Biochemist: A leucine sits beside a histidine on a loop of our target, a putative pre-16S rRNA nuclease from Candidatus Paceibacterota. A 74-residue minibinder lies against that loop and a nearby helix.

The target reads: MNKLSTLGIDYGVKRIGVAVSYHSLAEPLKIIPHGNAVFADLQRIIDEHSVGYLVFGISDGEMAEKTRIFAEKLKLITGLPIAFIDEAYSSKQVHAKMKIKRGPRRSQQKPIDHFVAAELLQEWLDSKLLQEERYA

The starting binder reads: PPMAIIEELGDELLKKLIRKVNVTEGNVDEVVDEVKEKLKPTVEEFGLSEEERAKLERLYKRVKKVLNKIIIRQ

Backbone model:
């Protein structure tokens, strides 16, 4: 039986963080620009990795609305199912694992979007496994 | 690819163990060790690269994380 991979997506206005999982481990994959080619870039990644499911991190407010609009467009383009997971939880886990003491209060920001995507995807995979156990 | 197979087998073992064993704080490390022992023949058969061994260690940490979630849920 062929297994399809799952793509984790950390939506941003300027950049999209992407992670992939073939089975149970999520891997950061890349950061792509959120520009005119974003859907073509995502379709290429989807084809290259045989993606069958999309998982978006979602927060609240205007960013959540933008994320939902983007996810629905991607669903229409690709025909793939989507799920959402609370991004605030995922961001907290990334900070803890990277042991980042942000300087004051001001930081030299590194793009960590694909690591955030990997953490939200990993949490979704773990939760899905526990759901399957519950119904077995 | 070797790690994909190991990950799939690990998920199947974890599901079976969750159904058979009452996981507690007192036995969680033993359950993790059982997963490791059951995967050992497959891991040895493939002869994993350094990168793949790092993924294997993340798999074991993930197994323990999932078991701890089960303990808390109870």
């Amino acid at each position: 039986m062929n297994k399809l991979s799952t793509l984790g997506i950390d939506y941003g206005v300027k950049r999209i963080g992407v992670a992939v999982s073939y089975h149970s481990l999520a891997e950061p994959l890349k950061i792509i620009p959120h520009g005119n080619a974003v859907f073509a870039d995502l379709q290429r990644i989807i084809d290259e990795h045989s993606v069958g499911y999309l998982v978006f991190g979602i927060s609240d407010g205007e960013m959540a609305e933008k994320t939902r609009i983007f996810a629905e467009k991607l669903k229409l383009i690709t025909g793939l199912p989507i799920a959402f997971i609370d991004e605030a939880y995922s961001s907290k886990q990334v900070h803890a694992k990277m042991k980042i003491k942000r300087g004051p209060r001001r930081s030299q920001q590194k793009p960590i979007d694909h690591f955030v995507a990997a953490e939200l995807l990993q949490e979704w995979l773990d939760s899905k496994l526990l759901q399957e156990e519950r119904y077995a | 690819p070797p790690m994909a197979i190991i990950e799939e087998l690990g998920d199947e073992l974890l599901k079976k163990l969750i159904r058979k064993v009452n996981v507690t704080e007192g036995n969680v490390d033993e359950v993790v060790d059982e997963v490791k022992e059951k995967l050992k023949p497959t891991v040895e058969e493939f002869g994993l690269s350094e990168e793949e061994r790092a993924k294997l260690e993340r798999l074991y940490k993930r197994v323990k994380k999932v078991l701890n979630k089960i303990i808390i849920r109870q």

Structural biologist: Every structure and binding outcome here comes from prediction rather than measurement.

Biochemist: The first candidate is E7Q+K65R. On binder helix 1, E7 touches target H23 and L25 and hydrogen-bonds to the loop's backbone. On helix 3, K65 pairs with target E123 and D126. How would you characterise the outcome?

Structural biologist: Improved predicted binding, making this the working design. Q7 adds a hydrogen bond to target S24, and R65 a salt bridge to target E119. Either could be responsible.

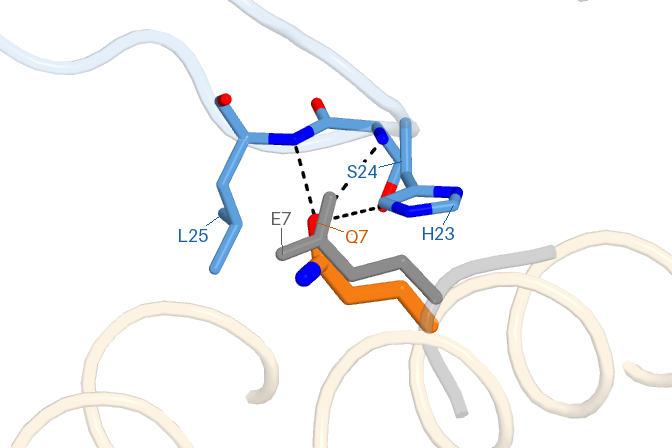
E7Q beside target H23, S24 and L25, with the old side chain gray, the new one orange and target residues blue. Only one of the repeated predictions is pictured each time, with dashes for its possible hydrogen bonds; the description keeps to bonds found in a majority of the models.

Biochemist: Binder R19 pairs with target E133, while R58 bonds to target E27 and the A26 backbone. Does R19G+R58L reduce binding?

Structural biologist: Yes, in the prediction, so both arginines stay. G19 has no stable contact, and L58 only grazes target L25. Losing the salt bridges probably hurts, though glycine may also destabilise the helix.

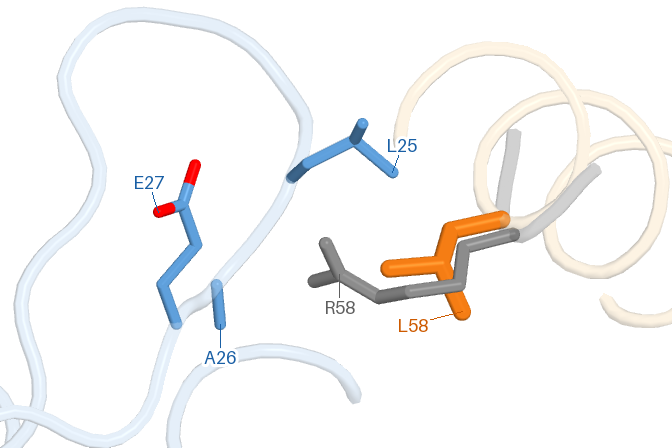
R58L beside target L25, A26 and E27.

Biochemist: Binder K55 rests on target L25 and pairs with E27, while R73 sits near target R134. With K55E+R73V, is binding tightened or loosened?

Structural biologist: Greatly loosened, by the look of the model, so neither is kept. V73 has no lasting contact. E55 still touches L25 but faces the negative E27. I suspect that repulsion, although the changes aren't separated.

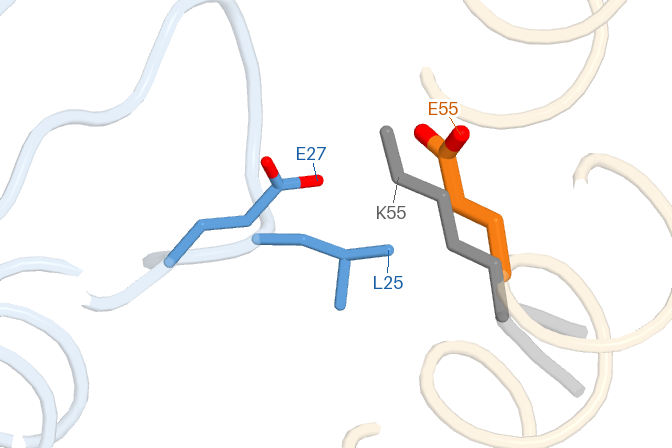
K55E beside target L25 and E27.

Biochemist: Binder A4 touches target H23, and E8 bonds to target H23 and K3. Does A4V+E8M weaken or strengthen binding?

Structural biologist: Neither; predicted binding is about steady, and the working design stands. V4 brushes target Y22 and H23, while M8 lies against H23. That packing, and a new hydrogen bond from binder D11 to H23, may offset the lost polar bonds.

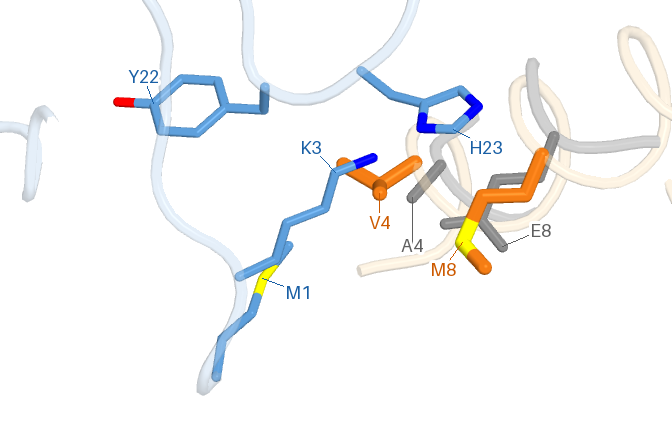
A4V+E8M beside target M1, K3, Y22 and H23.

Biochemist: Suppose E8D shortens that same partner of target K3 and H23. What happens to binding?

Structural biologist: It is predicted to increase, and D8 is carried forward. Aspartate keeps the salt bridge and hydrogen bond while also nestling against H23. A shorter, less flexible acid may be easier to hold in place.

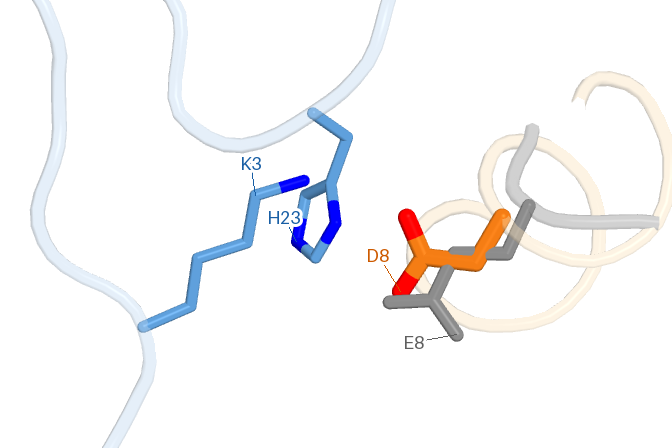
E8D beside target K3 and H23.

Biochemist: Back to binder R58, which holds target E27 and the A26 backbone. Would R58M alone make binding worse or better?

Structural biologist: Worse, as modelled, so R58 stays. Methionine leans on target L25 but makes neither polar bond, and binder K55 slips off L25. Hydrophobic contact apparently cannot replace arginine's charged tip.

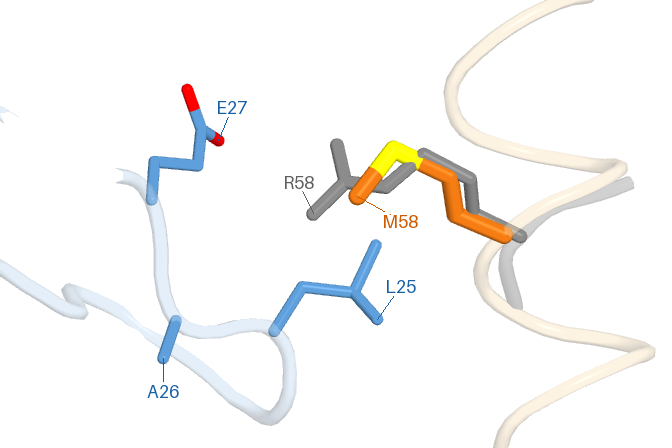
R58M beside target L25, A26 and E27.

Biochemist: Binder R62 touches target L25 and forms a salt bridge with D126. What is the outcome of R62K?

Structural biologist: Severely impaired predicted binding, so it is dropped. Lysine touches target S24 and D126 without the bridge, and binder R65 loses target E119 and E123. Charge alone seems insufficient; arginine's reach and forked end may organise this cluster.

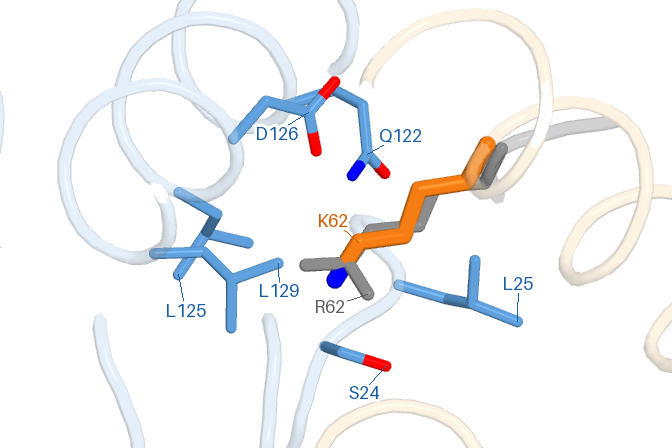
R62K beside target S24, L25, Q122, L125, D126 and L129.

Biochemist: Binder L59 sits on target L25, and V66 on target D126 and L130. Does L59I+V66I reduce binding?

Structural biologist: No, computed binding increases, and both join the working design. I59 keeps L25, while I66 additionally reaches target L129, as does binder L14. The hydrophobic surfaces probably fit more closely, though neither change can claim sole credit.

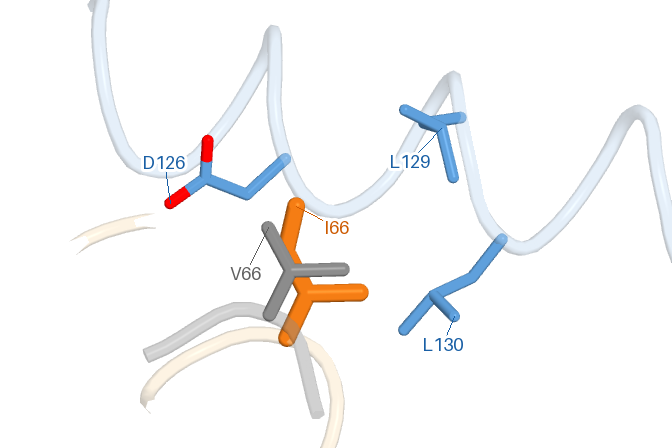
V66I beside target D126, L129 and L130.

Biochemist: Binder K69 pairs with target E123 and lies along L130. Does K69Q tighten or loosen binding?

Structural biologist: The prediction is looser, so K69 stays. Glutamine preserves the L130 contact but loses the salt bridge, suggesting that the charge matters.

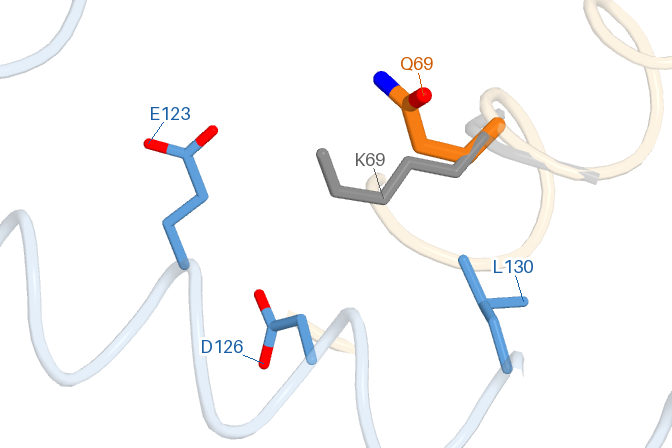
K69Q beside target E123, D126 and L130.

Biochemist: Binder I18 only just reaches target L129. Does I18V weaken or strengthen binding?

Structural biologist: It weakens modelled binding and isn't kept. Valine makes no persistent contact, binder L14 and I66 lose L129, and R65 loses target E119. Isoleucine's extra carbon may support the surrounding packing.

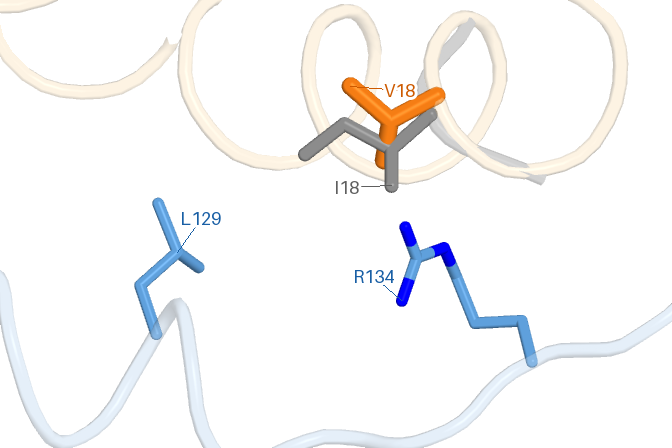
I18V beside target L129 and R134.

Biochemist: Say we introduce I18V+I59L, altering the binder's isoleucines near target L129 and L25. What happens?

Structural biologist: Predicted binding falls sharply, so both isoleucines stay. V18 touches target E133 and L59 keeps L25, but binder L14 and I66 lose L129, and R58 loses L25. Loosening both patches together may explain the large drop.

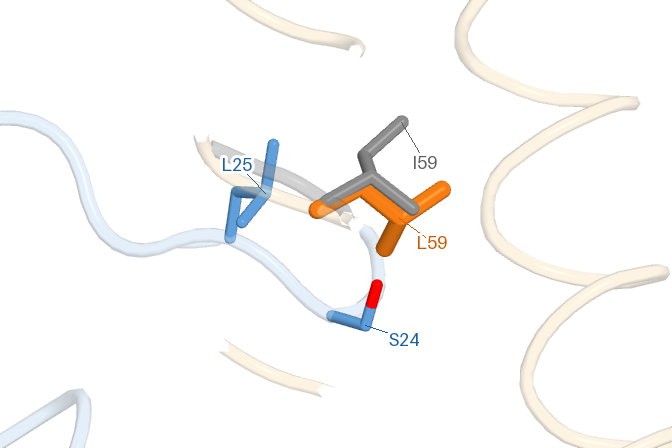
I59L beside target S24 and L25.

Biochemist: Binder D11 rests against target L129, and I59 against target L25. Would D11E+I59L be worse or better?

Structural biologist: Neither, by prediction, so the working design stands. Both new residues keep those partners. Binder Q7 loses a hydrogen bond to target S24, and binder L14 and R58 lose some packing, at little apparent net cost.

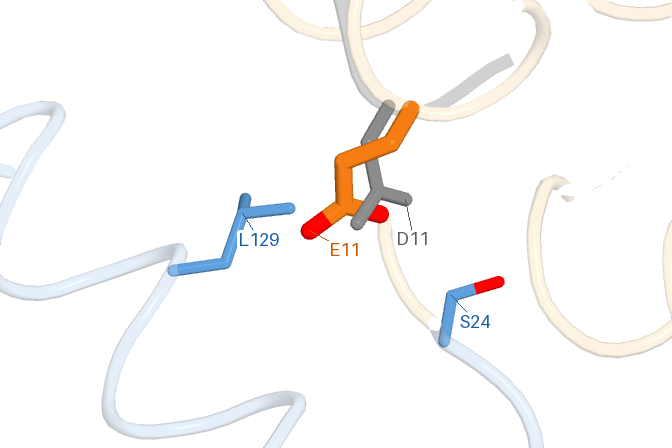
D11E beside target S24 and L129.

Biochemist: How would you describe D11E alone, at that same contact with target L129?

Structural biologist: Greatly impaired binding in the prediction, and it is set aside. The binder cannot be placed reliably on the target, so there are no trustworthy contacts to explain why.

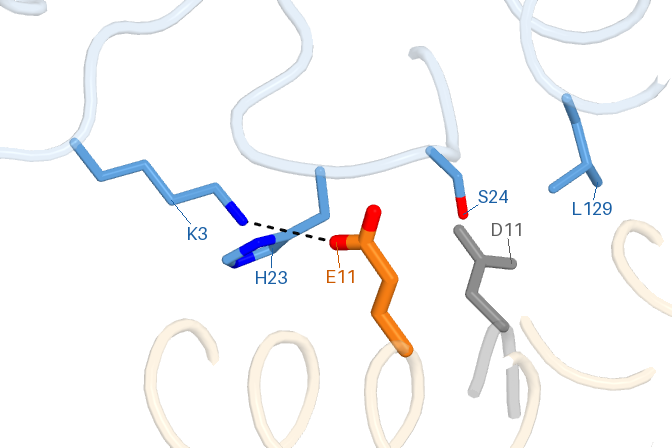
D11E beside target K3, H23, S24 and L129.

Biochemist: Binder A54 has no regular target partner, while D11 touches target L129. Does D11E+A54E reduce binding?

Structural biologist: No, predicted binding increases, and this becomes the working design. E11 keeps L129, and E54 makes no stable contact. Binder I18 now settles against target L129 and L130 and makes a backbone hydrogen bond to R134, although binder K15 loses its bridge to target E132 and R62 leaves target S24. A small shift in seating may help, but the contacts don't explain why D11E fares so differently alongside A54E.

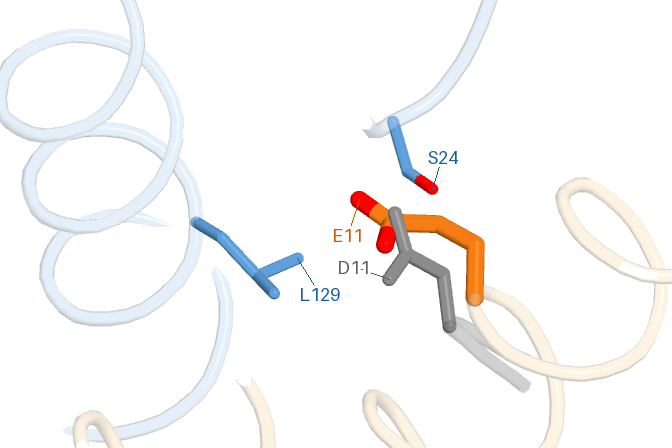
D11E beside target S24 and L129.

Biochemist: Binder R62 still pairs with target D126. With R62D, is binding tighter or looser?

Structural biologist: Far looser, going by the model, so R62 stays. No dependable binding arrangement emerges. Aspartate would presumably repel D126 and, like lysine, lack arginine's reach.

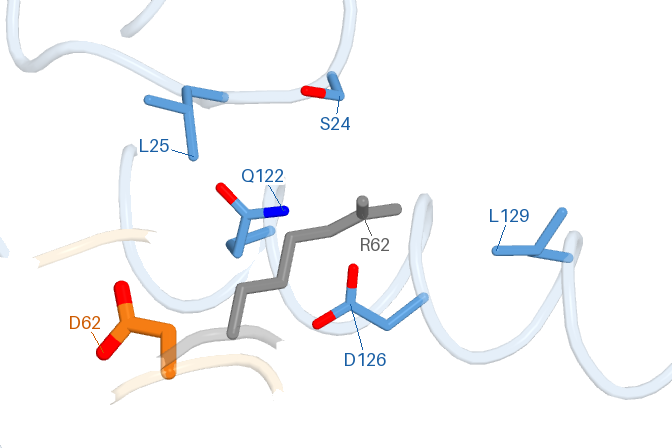
R62D laid onto the earlier design's pose, beside target S24, L25, Q122, D126 and L129.

Biochemist: Binder A4 lies against target H23. Does A4E weaken or strengthen binding?

Structural biologist: It greatly weakens predicted binding, so A4 stays. The binder's placement becomes uncertain. Valine is tolerated here alongside E8M, so glutamate's charge or length may be the trouble.

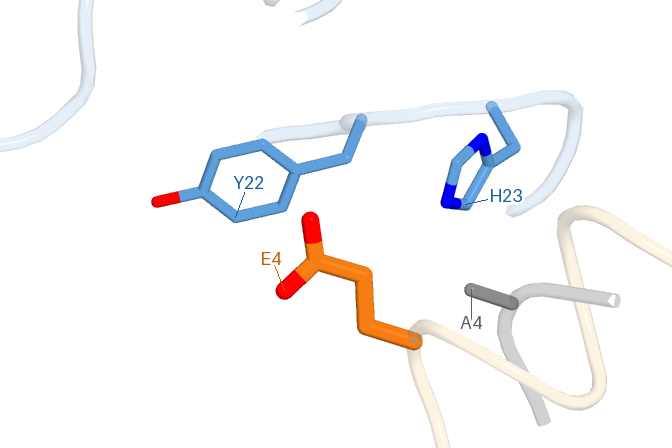
A4E beside target Y22 and H23.

Biochemist: Which design comes out best overall?

Structural biologist: The one carrying E7Q+E8D+D11E+A54E+L59I+K65R+V66I. It is predicted to bind far better than the start, with a confidently modelled interface.

Its sequence is: PPMAIIQDLGEELLKKLIRKVNVTEGNVDEVVDEVKEKLKPTVEEFGLSEEEREKLERIYKRVKRILNKIIIRQ

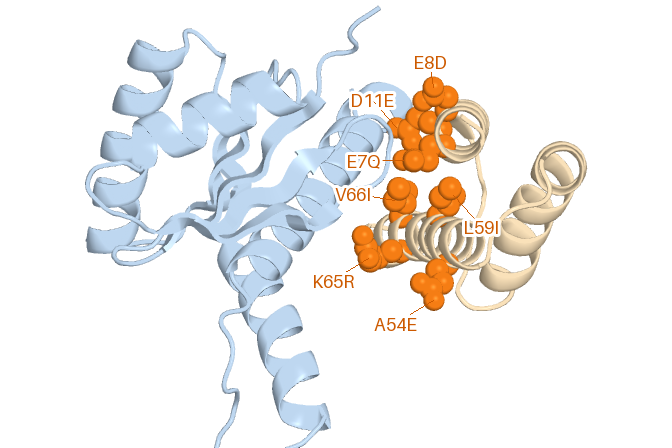
The final complex, with the target pale blue, the binder pale orange and side chains that differ from the start as orange spheres.

Biochemist: So what does this target want from a binder?

Structural biologist: The predictions favor hydrophobic packing bordered by complementary charges. Binder I59 covers target L25, while binder L14, I18, I66 and I70 cover the patch formed by target L129 and L130. Around target H23, they favor a small residue at binder position 4, a hydrogen-bonding one at 7, and a short acid at 8 that also pairs with target K3.

The target's acids call for positive partners on helix 3: binder K55 and R58 for E27, R62 and R65 for D126, and K69 for E123. The predictions argue against neutralising or reversing those charges, using even lysine at 62, shortening I18, or putting glutamate at 4. They favor glutamate at 11 only together with A54E, so judge each change in the company of the others.